# Residue-Level Edits in a Minibinder for an Integron Gene Cassette Protein

The target was an integron gene cassette protein, possibly one domain of it, and the binder was a 77-residue minibinder.

Target sequence: MQDVDQLPPVKQGLWFFAGVTTCHVHIVRHHTLYGTGDADDPPELARDREVECYYIRFDKPHTPVPWQDGGAALSLREAVFLAERRLGPVVCWAD

Starting binder sequence: PIKVEKRKSKKGKTYILVEVENIFGNLVIFKLEEEEIKSMSKEEAEELMLSPYHEVMTLSEEQKDEIYDLVKEKVNQ

This is the structural model for those sequences.
């Protein structure tokens, strides 16, 4: 995920931890959907896929890392849907 | 359609691999471990399928119900 965090977001917004603390969410376009990399997982889940995809990156208070993993999607519309479902009830998107 | 397949991992764990087309028309693939499913209620199994990591949040309630039934059937084979 470090290479994803070095890329500019294609969409960014605000979400509200515990309904009150303003936090950030980014959607980042990428060319690799990373698999689990776990040899004990099925190959369909373990392997990287070279496909246009969209990573959801968000912050929250009191974590040791700047960005948390919000998952990935194969389209921007789907990534927006997932981000709102995970970080809602309110996500305020900038342009 | 929903595709379910019982498999064994390299470490000998039995799991059910599920493939289903989500509400956006994209293929979602995830696994459910047999030992976990055998001890779960339907509600608990549905919560496992709601993991953000598996994108199951993009499935309809009808799809989740059907997946549960197929997976339980497969576990009992």
């Amino acid at each position: 995920m470090q290479d994803v965090d070095q890329l500019p977001p294609v969409k960014q917004g605000l979400w509200f931890f515990a309904g009150v603390t303003t936090c950030h969410v980014h959607i980042v376009r990428h060319h690799t959907l990373y698999g689990t990399g776990d040899a004990d997982d099925p190959p369909e889940l373990a392997r990287d896929r070279e496909v246009e995809c969209y990573y959801i990156r968000f912050d929250k208070p009191h974590t040791p890392v700047p960005w948390q993993d919000g998952g990935a999607a194969l389209s921007l519309r789907e990534a927006v849907f997932l981000a709102e479902r995970r970080l809602g009830p309110v996500v305020c998107w900038a342009d | 359609p929903i595709k379910v397949e019982k498999r064994k991992s390299k470490k000998g764990k039995t799991y059910i691999l599920v493939e289903v087309e989500n509400i956006f028309g994209n293929l979602v693939i995830f696994k459910l471990e047999e030992e976990e499913i055998k001890s779960m209620s339907k509600e608990e199994a549905e919560e496992l399928m709601l993991s953000p990591y598996h994108e199951v949040m993009t499935l309809s309630e009808e799809q989740k119900d059907e997946i549960y039934d197929l997976v339980k059937e497969k576990v009992n084979q």

Every structure and every outcome described here was computed; none was measured in the laboratory.

## The site

The binder met the target on a surface with both acidic and greasy parts. At one end lay the target's Asp40, Asp41 and Pro42, running into a helix with Glu44 and Leu45. At the other, a second helix presented Arg77, Glu78, Phe81, Leu82 and Arg85, with Leu74 and Ser75 in the loop before it.

Three binder strands and a helix, helix 3, covered this surface. In the starting design, binder Arg7 formed a salt bridge with target Glu44, and Lys31 formed one with Asp41. Tyr15 and Leu17 lay against Pro42, while Ile29 covered Glu44 and Leu45. Each trial below is compared with the best design so far, called the parent.

## The Asp40 loop and the Leu82 face

Trial 1 combined S9H and K13E. Binder Ser9, on strand 1, hydrogen-bonded to target Asp40 and rested against it; Lys13, on strand 2, only grazed the same residue. Next to the parent, the S9H, K13E variant was predicted to bind the target worse, so the parent stayed. His9 kept both Asp40 contacts, but Glu13 had no lasting contact and the neighboring Lys11 lost its own to Asp40. An acidic side chain near an aspartate was probably unhelpful, though the edits were not separated.

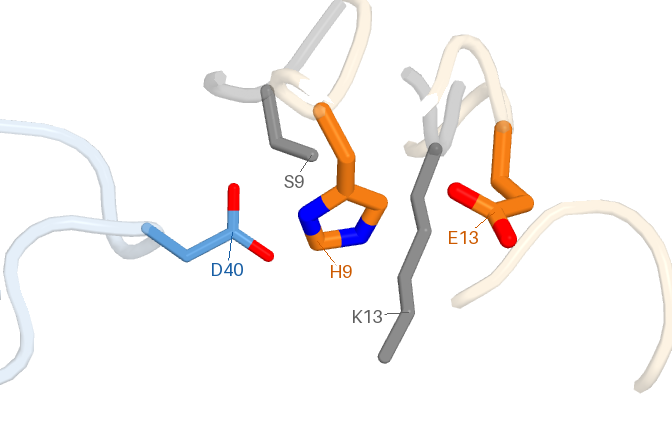
S9H and K13E near target Asp40, with the old side chains in gray, the new ones in orange and the target residue in blue. The close-ups each come from a single predicted structure, whose polar contacts are dashed; the description keeps to bonds found in a majority of the models.

Trial 2 combined S9R, N22H and M57D. Ser9 held Asp40, Asn22 on strand 2 hydrogen-bonded to Glu78, and Met57 on helix 3 covered Leu82 and Arg85. The variant's affinity for the target was estimated to be far lower than that of the parent, which was kept. The model gave no trustworthy pose, so no new contacts can be described. One likely factor is that Asp57 put a charge where a nonpolar side chain had met Leu82.

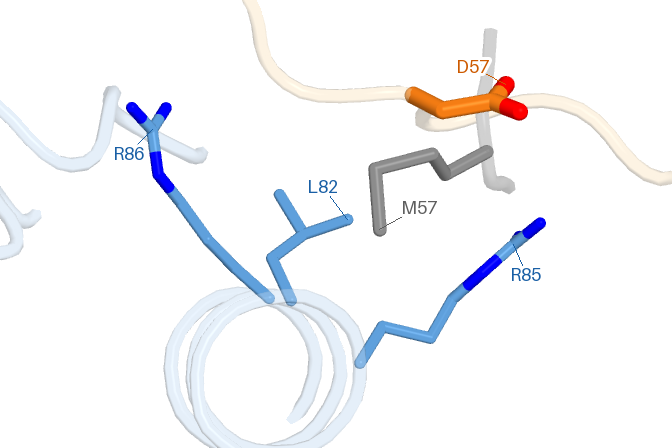
M57D beside target Leu82, Arg85 and Arg86.

Trial 3 combined K10Y, F24Y and E55F. Lys10 made a backbone hydrogen bond to Asp40, Phe24 covered Arg77, Glu78 and Phe81, and Glu55 on helix 3 sat near Glu78, a like charge. Binding after these edits was computed to be worse than that of the parent, which remained in place. Tyr10 kept the backbone bond, and Phe55 found Ala72 and Ala73. Tyr24, however, no longer touched Phe81, and Thr58 lost Leu82. The reduced contact with these nonpolar residues may have outweighed what Phe55 gained.

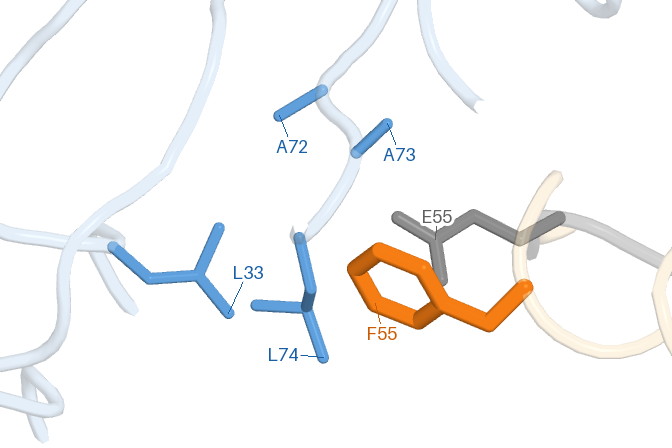
E55F beside target Leu33, Ala72, Ala73 and Leu74.

## Phe24 and its surroundings

Trial 4 combined F24E, F30L and Y53W. Phe24 covered Arg77, Glu78 and Phe81; Phe30 and Tyr53 made only marginal contact, with Leu45 and Asp69 respectively. Placed in the parent, F24E, F30L and Y53W were predicted to shift binding unfavorably, and the parent was unchanged. Glu24 hydrogen-bonded to Ser75 but lay near Glu78, while Leu30 and Trp53 had no stable contacts. Exchanging an aromatic ring for a negative charge near a glutamate is a plausible cause.

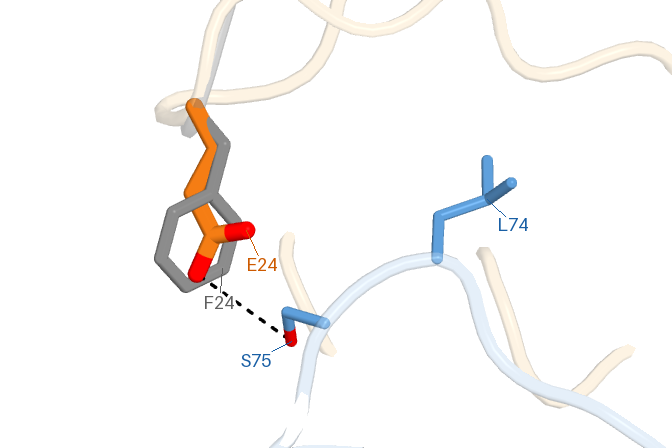
F24E near target Leu74 and Ser75, with the old binder laid onto the new pose.

Trial 5 combined S9L, Y53H and E55Q. Ser9 bonded to Asp40, Tyr53 brushed Asp69, and Glu55 sat near Glu78. Judged against the parent, the variant's modelled hold on the target was far looser, and the parent stood. Leu9 had only slight contact with Asp40, and Lys10 and Lys11 both lost their backbone hydrogen bonds to it. Gln55 merely brushed Ala72, and His53 touched nothing consistently. Leucine's side chain cannot hydrogen-bond to an aspartate, which probably contributed.

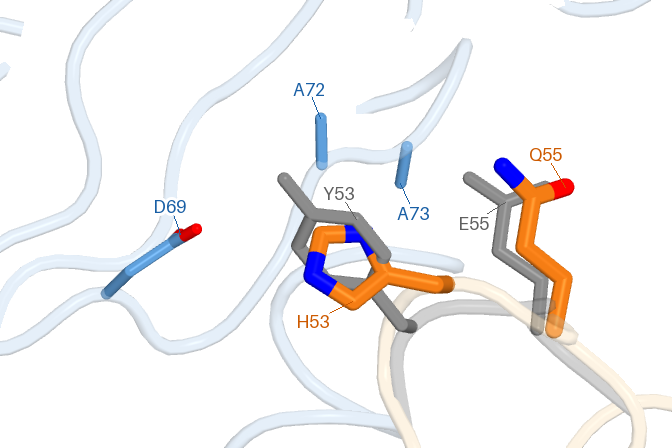
E55Q and Y53H near target Asp69, Ala72 and Ala73.

Trial 6 combined F24M, K31L and E55S. Phe24 made its usual three contacts, Lys31 on strand 3 paired with Asp41 and lay along Pro42 and Leu45, and Glu55 faced Glu78. Annotation for F24M, K31L and E55S: strongly affinity-reducing, as predicted. The parent was kept. The pose was too uncertain to read, but leucine carries no charge to pair with Asp41, so K31L is one likely contributor.

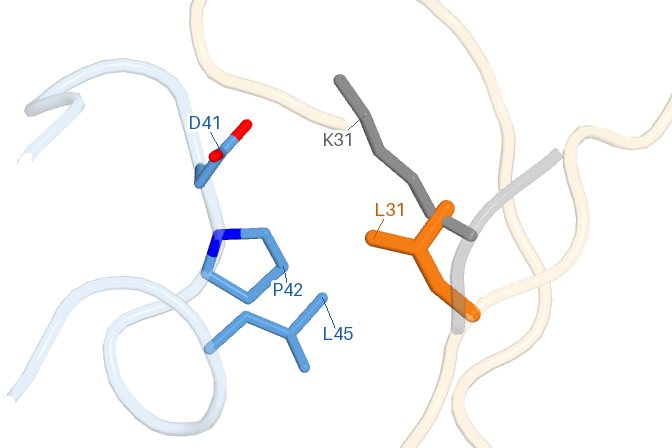
K31L near target Asp41, Pro42 and Leu45.

## The Glu44 and Glu78 charges

Trial 7 combined E19K and N26S. Glu19, on strand 2, lay near Glu44, a like charge; Asn26, on strand 3, rested on Leu74 and hydrogen-bonded to Glu78. Next to the parent, the E19K, N26S variant was predicted to bind the target better, and it became the new parent. Lys19 formed a salt bridge with Glu44. Ser26 kept the Glu78 bond but lost Leu74, and Tyr53 gained a hydrogen bond to the backbone of Tyr34. Replacing a charge clash with a charge pair at position 19 is the likeliest reason.

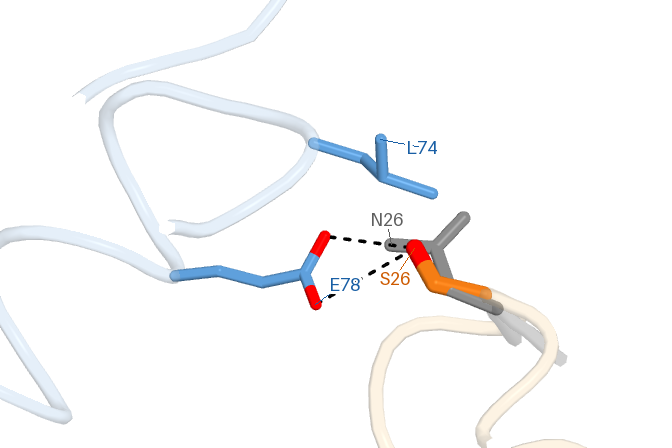
N26S near target Leu74 and Glu78.

Trial 8 combined H54P and E55R. His54 grazed Leu82 and Arg86, and Glu55 had no steady contact in this parent. The variant's affinity was estimated to be higher than that of the parent, which it replaced. Arg55 reached Leu74 and formed a salt bridge with Glu78, while Pro54 still just grazed Leu82. Ser26 and Tyr53 lost their hydrogen bonds. The new opposite-charge pair probably more than compensated, although H54P was not tested alone.

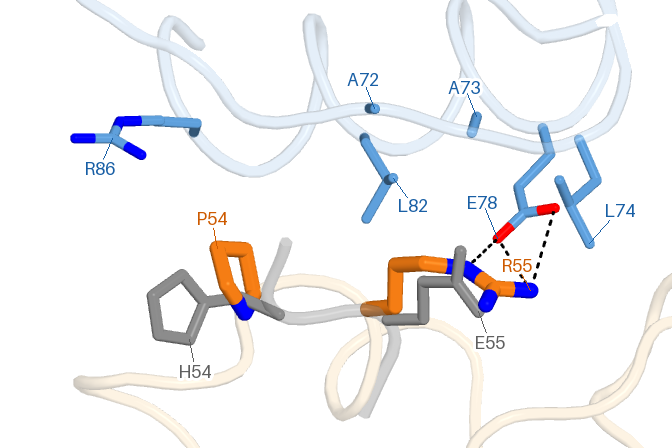
E55R and H54P near target Ala72, Ala73, Leu74, Glu78, Leu82 and Arg86.

Trial 9 combined K11H and F24E. Lys11 made a backbone hydrogen bond to Asp40 and lay against it; Phe24 covered Arg77, Glu78 and Phe81. Binding after these edits was computed to be far worse than that of the parent, which was retained. No reliable pose emerged. As in trial 4, a glutamate at position 24 would bring negative charge toward Glu78, a probable part of the cause.

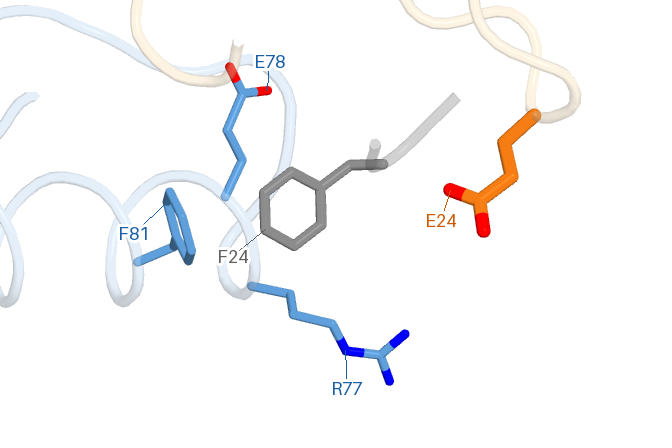
F24E near target Arg77, Glu78 and Phe81, with the variant laid onto the earlier design's pose.

Trial 10 combined K19E and Y53H. Lys19 held Glu44 through its salt bridge, and Tyr53 brushed Leu45. Placed in the parent, K19E and Y53H were predicted to shift binding unfavorably, so the parent stayed. Glu19 again sat near Glu44 with the same charge, and His53 made no lasting contact. Loss of the salt bridge is the likely reason.

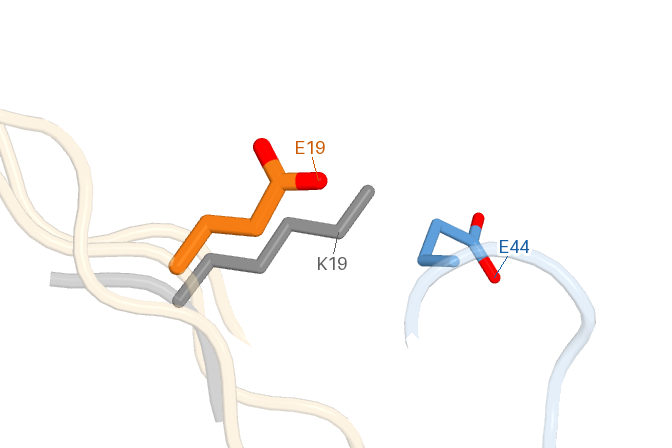
K19E beside target Glu44.

## Helix 3 and strand 3

Trial 11 combined K10H and M57Y. Lys10 gave its backbone bond to Asp40, and Met57 covered Leu82 and Arg85. Judged against the parent, the variant's modelled hold on the target was looser, and the parent was kept. Yet His10 added a hydrogen bond to the backbone of Ala39, and Tyr57 added contact with Arg86. The contacts do not explain the result.

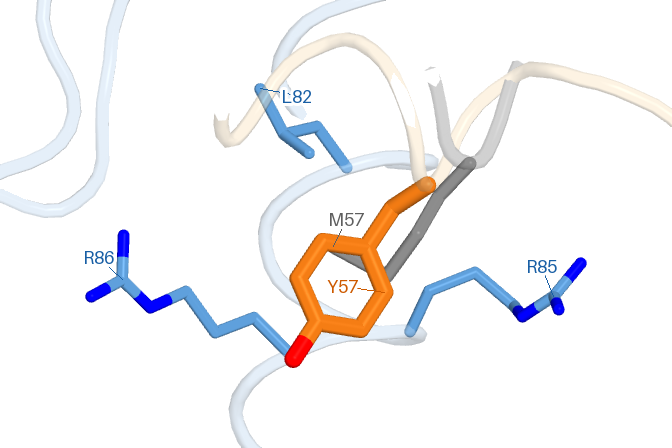
M57Y beside target Leu82, Arg85 and Arg86.

Trial 12 combined R55Y and T58Y. Arg55 held Leu74 and Glu78, and Thr58 touched Glu78, Phe81 and Leu82. Annotation for R55Y and T58Y: strongly affinity-reducing, as predicted. The parent remained. Tyr55 turned to Leu33, Tyr58 met Phe81 and Arg85, and Met57 lost Leu82. Tyrosine could not replace arginine's charge pair with Glu78, a likely factor.

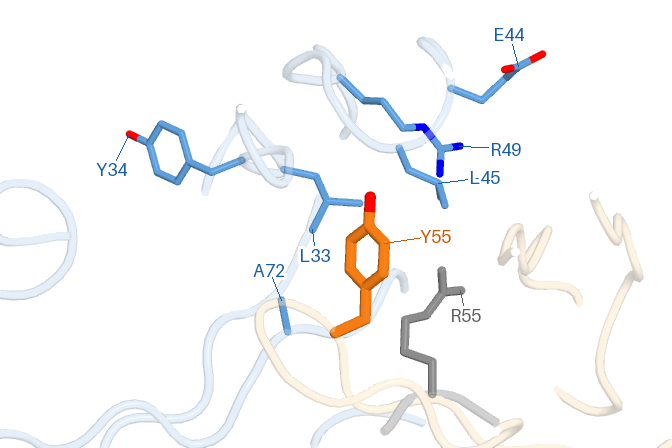
R55Y near target Leu33, Tyr34, Glu44, Leu45, Arg49 and Ala72, with the old binder laid onto the new pose.

Trial 13 combined K10R, S26T and K31P. Lys10 made its backbone bond to Asp40, Ser26 rested on Leu74, and Lys31 paired with Asp41 while covering Leu45. Next to the parent, the variant was predicted to bind the target far worse, and it was not carried forward. Arg10 gained Ala39 and Thr26 bonded to Glu78, but Pro31 kept only Pro42 and Leu45. The whole pose shifted, and Arg55 lost both its contacts. Proline's lack of a charge for Asp41 probably mattered.

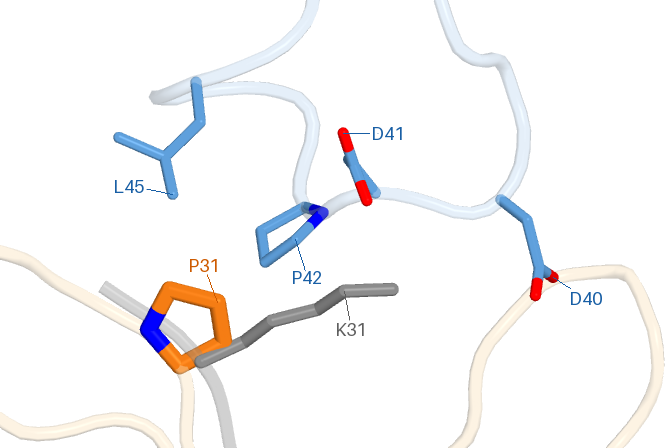
K31P near target Asp40, Asp41, Pro42 and Leu45.

## Strand 2, strand 3 and the Met57 pocket

Trial 14 combined K19N and M57D. Lys19 paired with Glu44, and Met57 covered Leu82 and Arg85. The variant's affinity was estimated to be lower than that of the parent, which stayed. Asn19 had no stable contact, Asp57 only skimmed Phe81, Leu82 and Arg85, and Arg55 lost its salt bridge. Losing a positive charge at 19 and a nonpolar side chain at 57 likely both hurt, in unknown proportion.

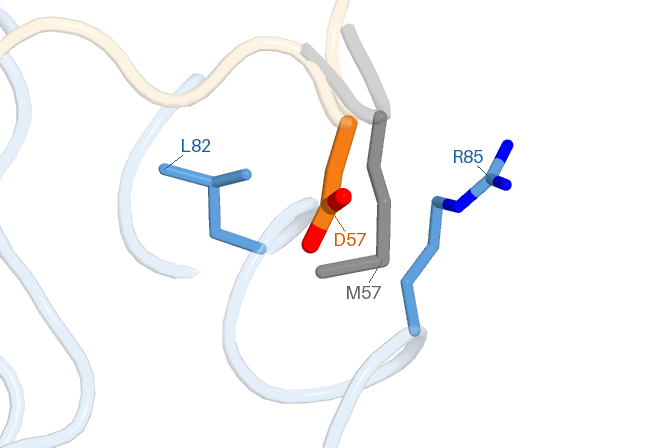
M57D beside target Leu82 and Arg85.

Trial 15 combined K11S, S26N and M57L. Lys11 bonded to Asp40 through its backbone and lay against it, Ser26 rested on Leu74, and Met57 covered Leu82 and Arg85. Binding after these edits was computed to be about on par with that of the parent, which was kept. Ser11 held Asp40, Asn26 added hydrogen bonds to Ser75 and Glu78, and Leu57 kept Leu82 but not Arg85. The gains and losses may have balanced.

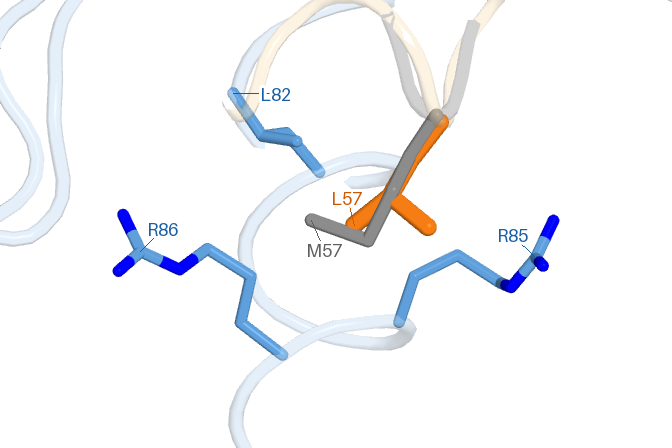
M57L beside target Leu82, Arg85 and Arg86.

Trial 16 combined S26N, L27E and P52K. Ser26 rested on Leu74, Leu27 on strand 3 only skimmed it, and Pro52 had no steady contact. Placed in the parent, S26N, L27E and P52K were predicted to shift binding favorably, and the variant became the new parent. Asn26 kept Leu74 and bonded to Ser75 and Glu78; Glu27 grazed Arg49 and Leu74, and Lys52 still touched nothing consistently. The added polar contacts at 26 may have helped, but the same ones appeared in trial 15 without a net gain, so the cause stays open.

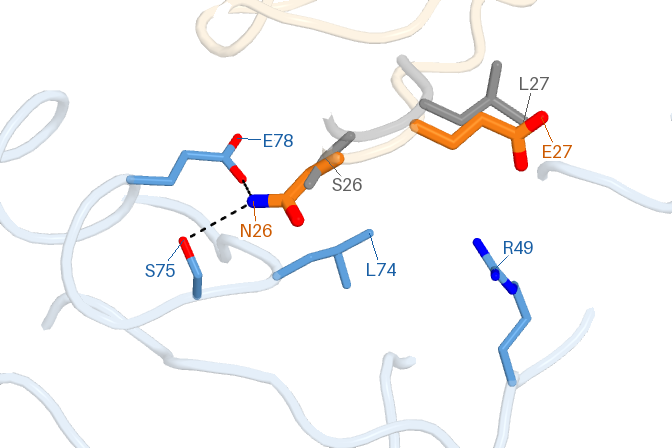
S26N and L27E near target Arg49, Leu74, Ser75 and Glu78.

## The overall best design

The trial 16 variant was the overall best, predicted to bind far better than the starting design. It differed from the start by E19K, L27E, P52K, H54P and E55R; position 26 had returned to asparagine.

Final binder sequence: PIKVEKRKSKKGKTYILVKVENIFGNEVIFKLEEEEIKSMSKEEAEELMLSKYPRVMTLSEEQKDEIYDLVKEKVNQ

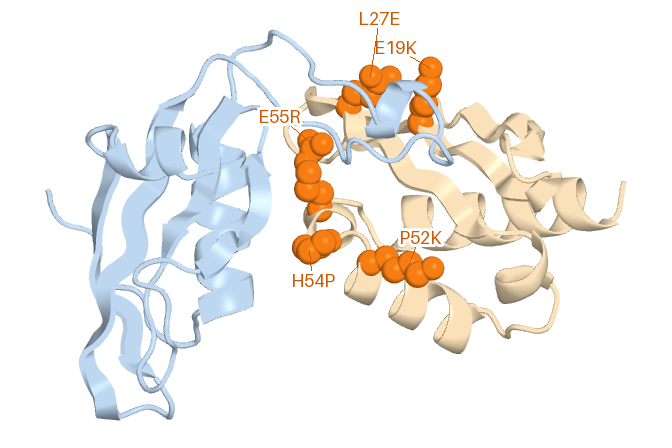
The whole final complex, with the target in pale blue, the binder in pale orange and the side chains that differ from the start as orange spheres.

## What this target wants from a binder

The predictions favor positive side chains opposite the target's acidic residues. Lysine at binder position 19 suits Glu44, and both glutamate and asparagine there accompanied weaker predicted binding. Arginine at 55 suits Glu78 and Leu74; tyrosine in its place fared far worse, alongside T58Y. Lysine at 31 suits Asp41, and the uncharged leucine and proline both appeared in much weaker variants.

The greasy patch calls for different chemistry. Phenylalanine at 24 is favored against Arg77, Glu78 and Phe81: tyrosine, methionine and glutamate all appeared in weaker variants. At 57, methionine is favored against Leu82 and Arg85, leucine seems tolerable, and aspartate is best avoided; tyrosine also coincided with a loss.

Around Asp40, serine at 9 is the safest choice, since histidine, arginine and leucine all came with losses. Lys10 and Lys11 contribute backbone hydrogen bonds, and serine at 11 was tolerated. Asparagine at 26 offers contacts with Leu74, Ser75 and Glu78, though its benefit is uncertain.

Above all, the predictions advise against adding negative charge near Asp40, Glu44 or Glu78. Because every trial joined several edits, these preferences are inferences, and single-edit tests would be needed to separate them.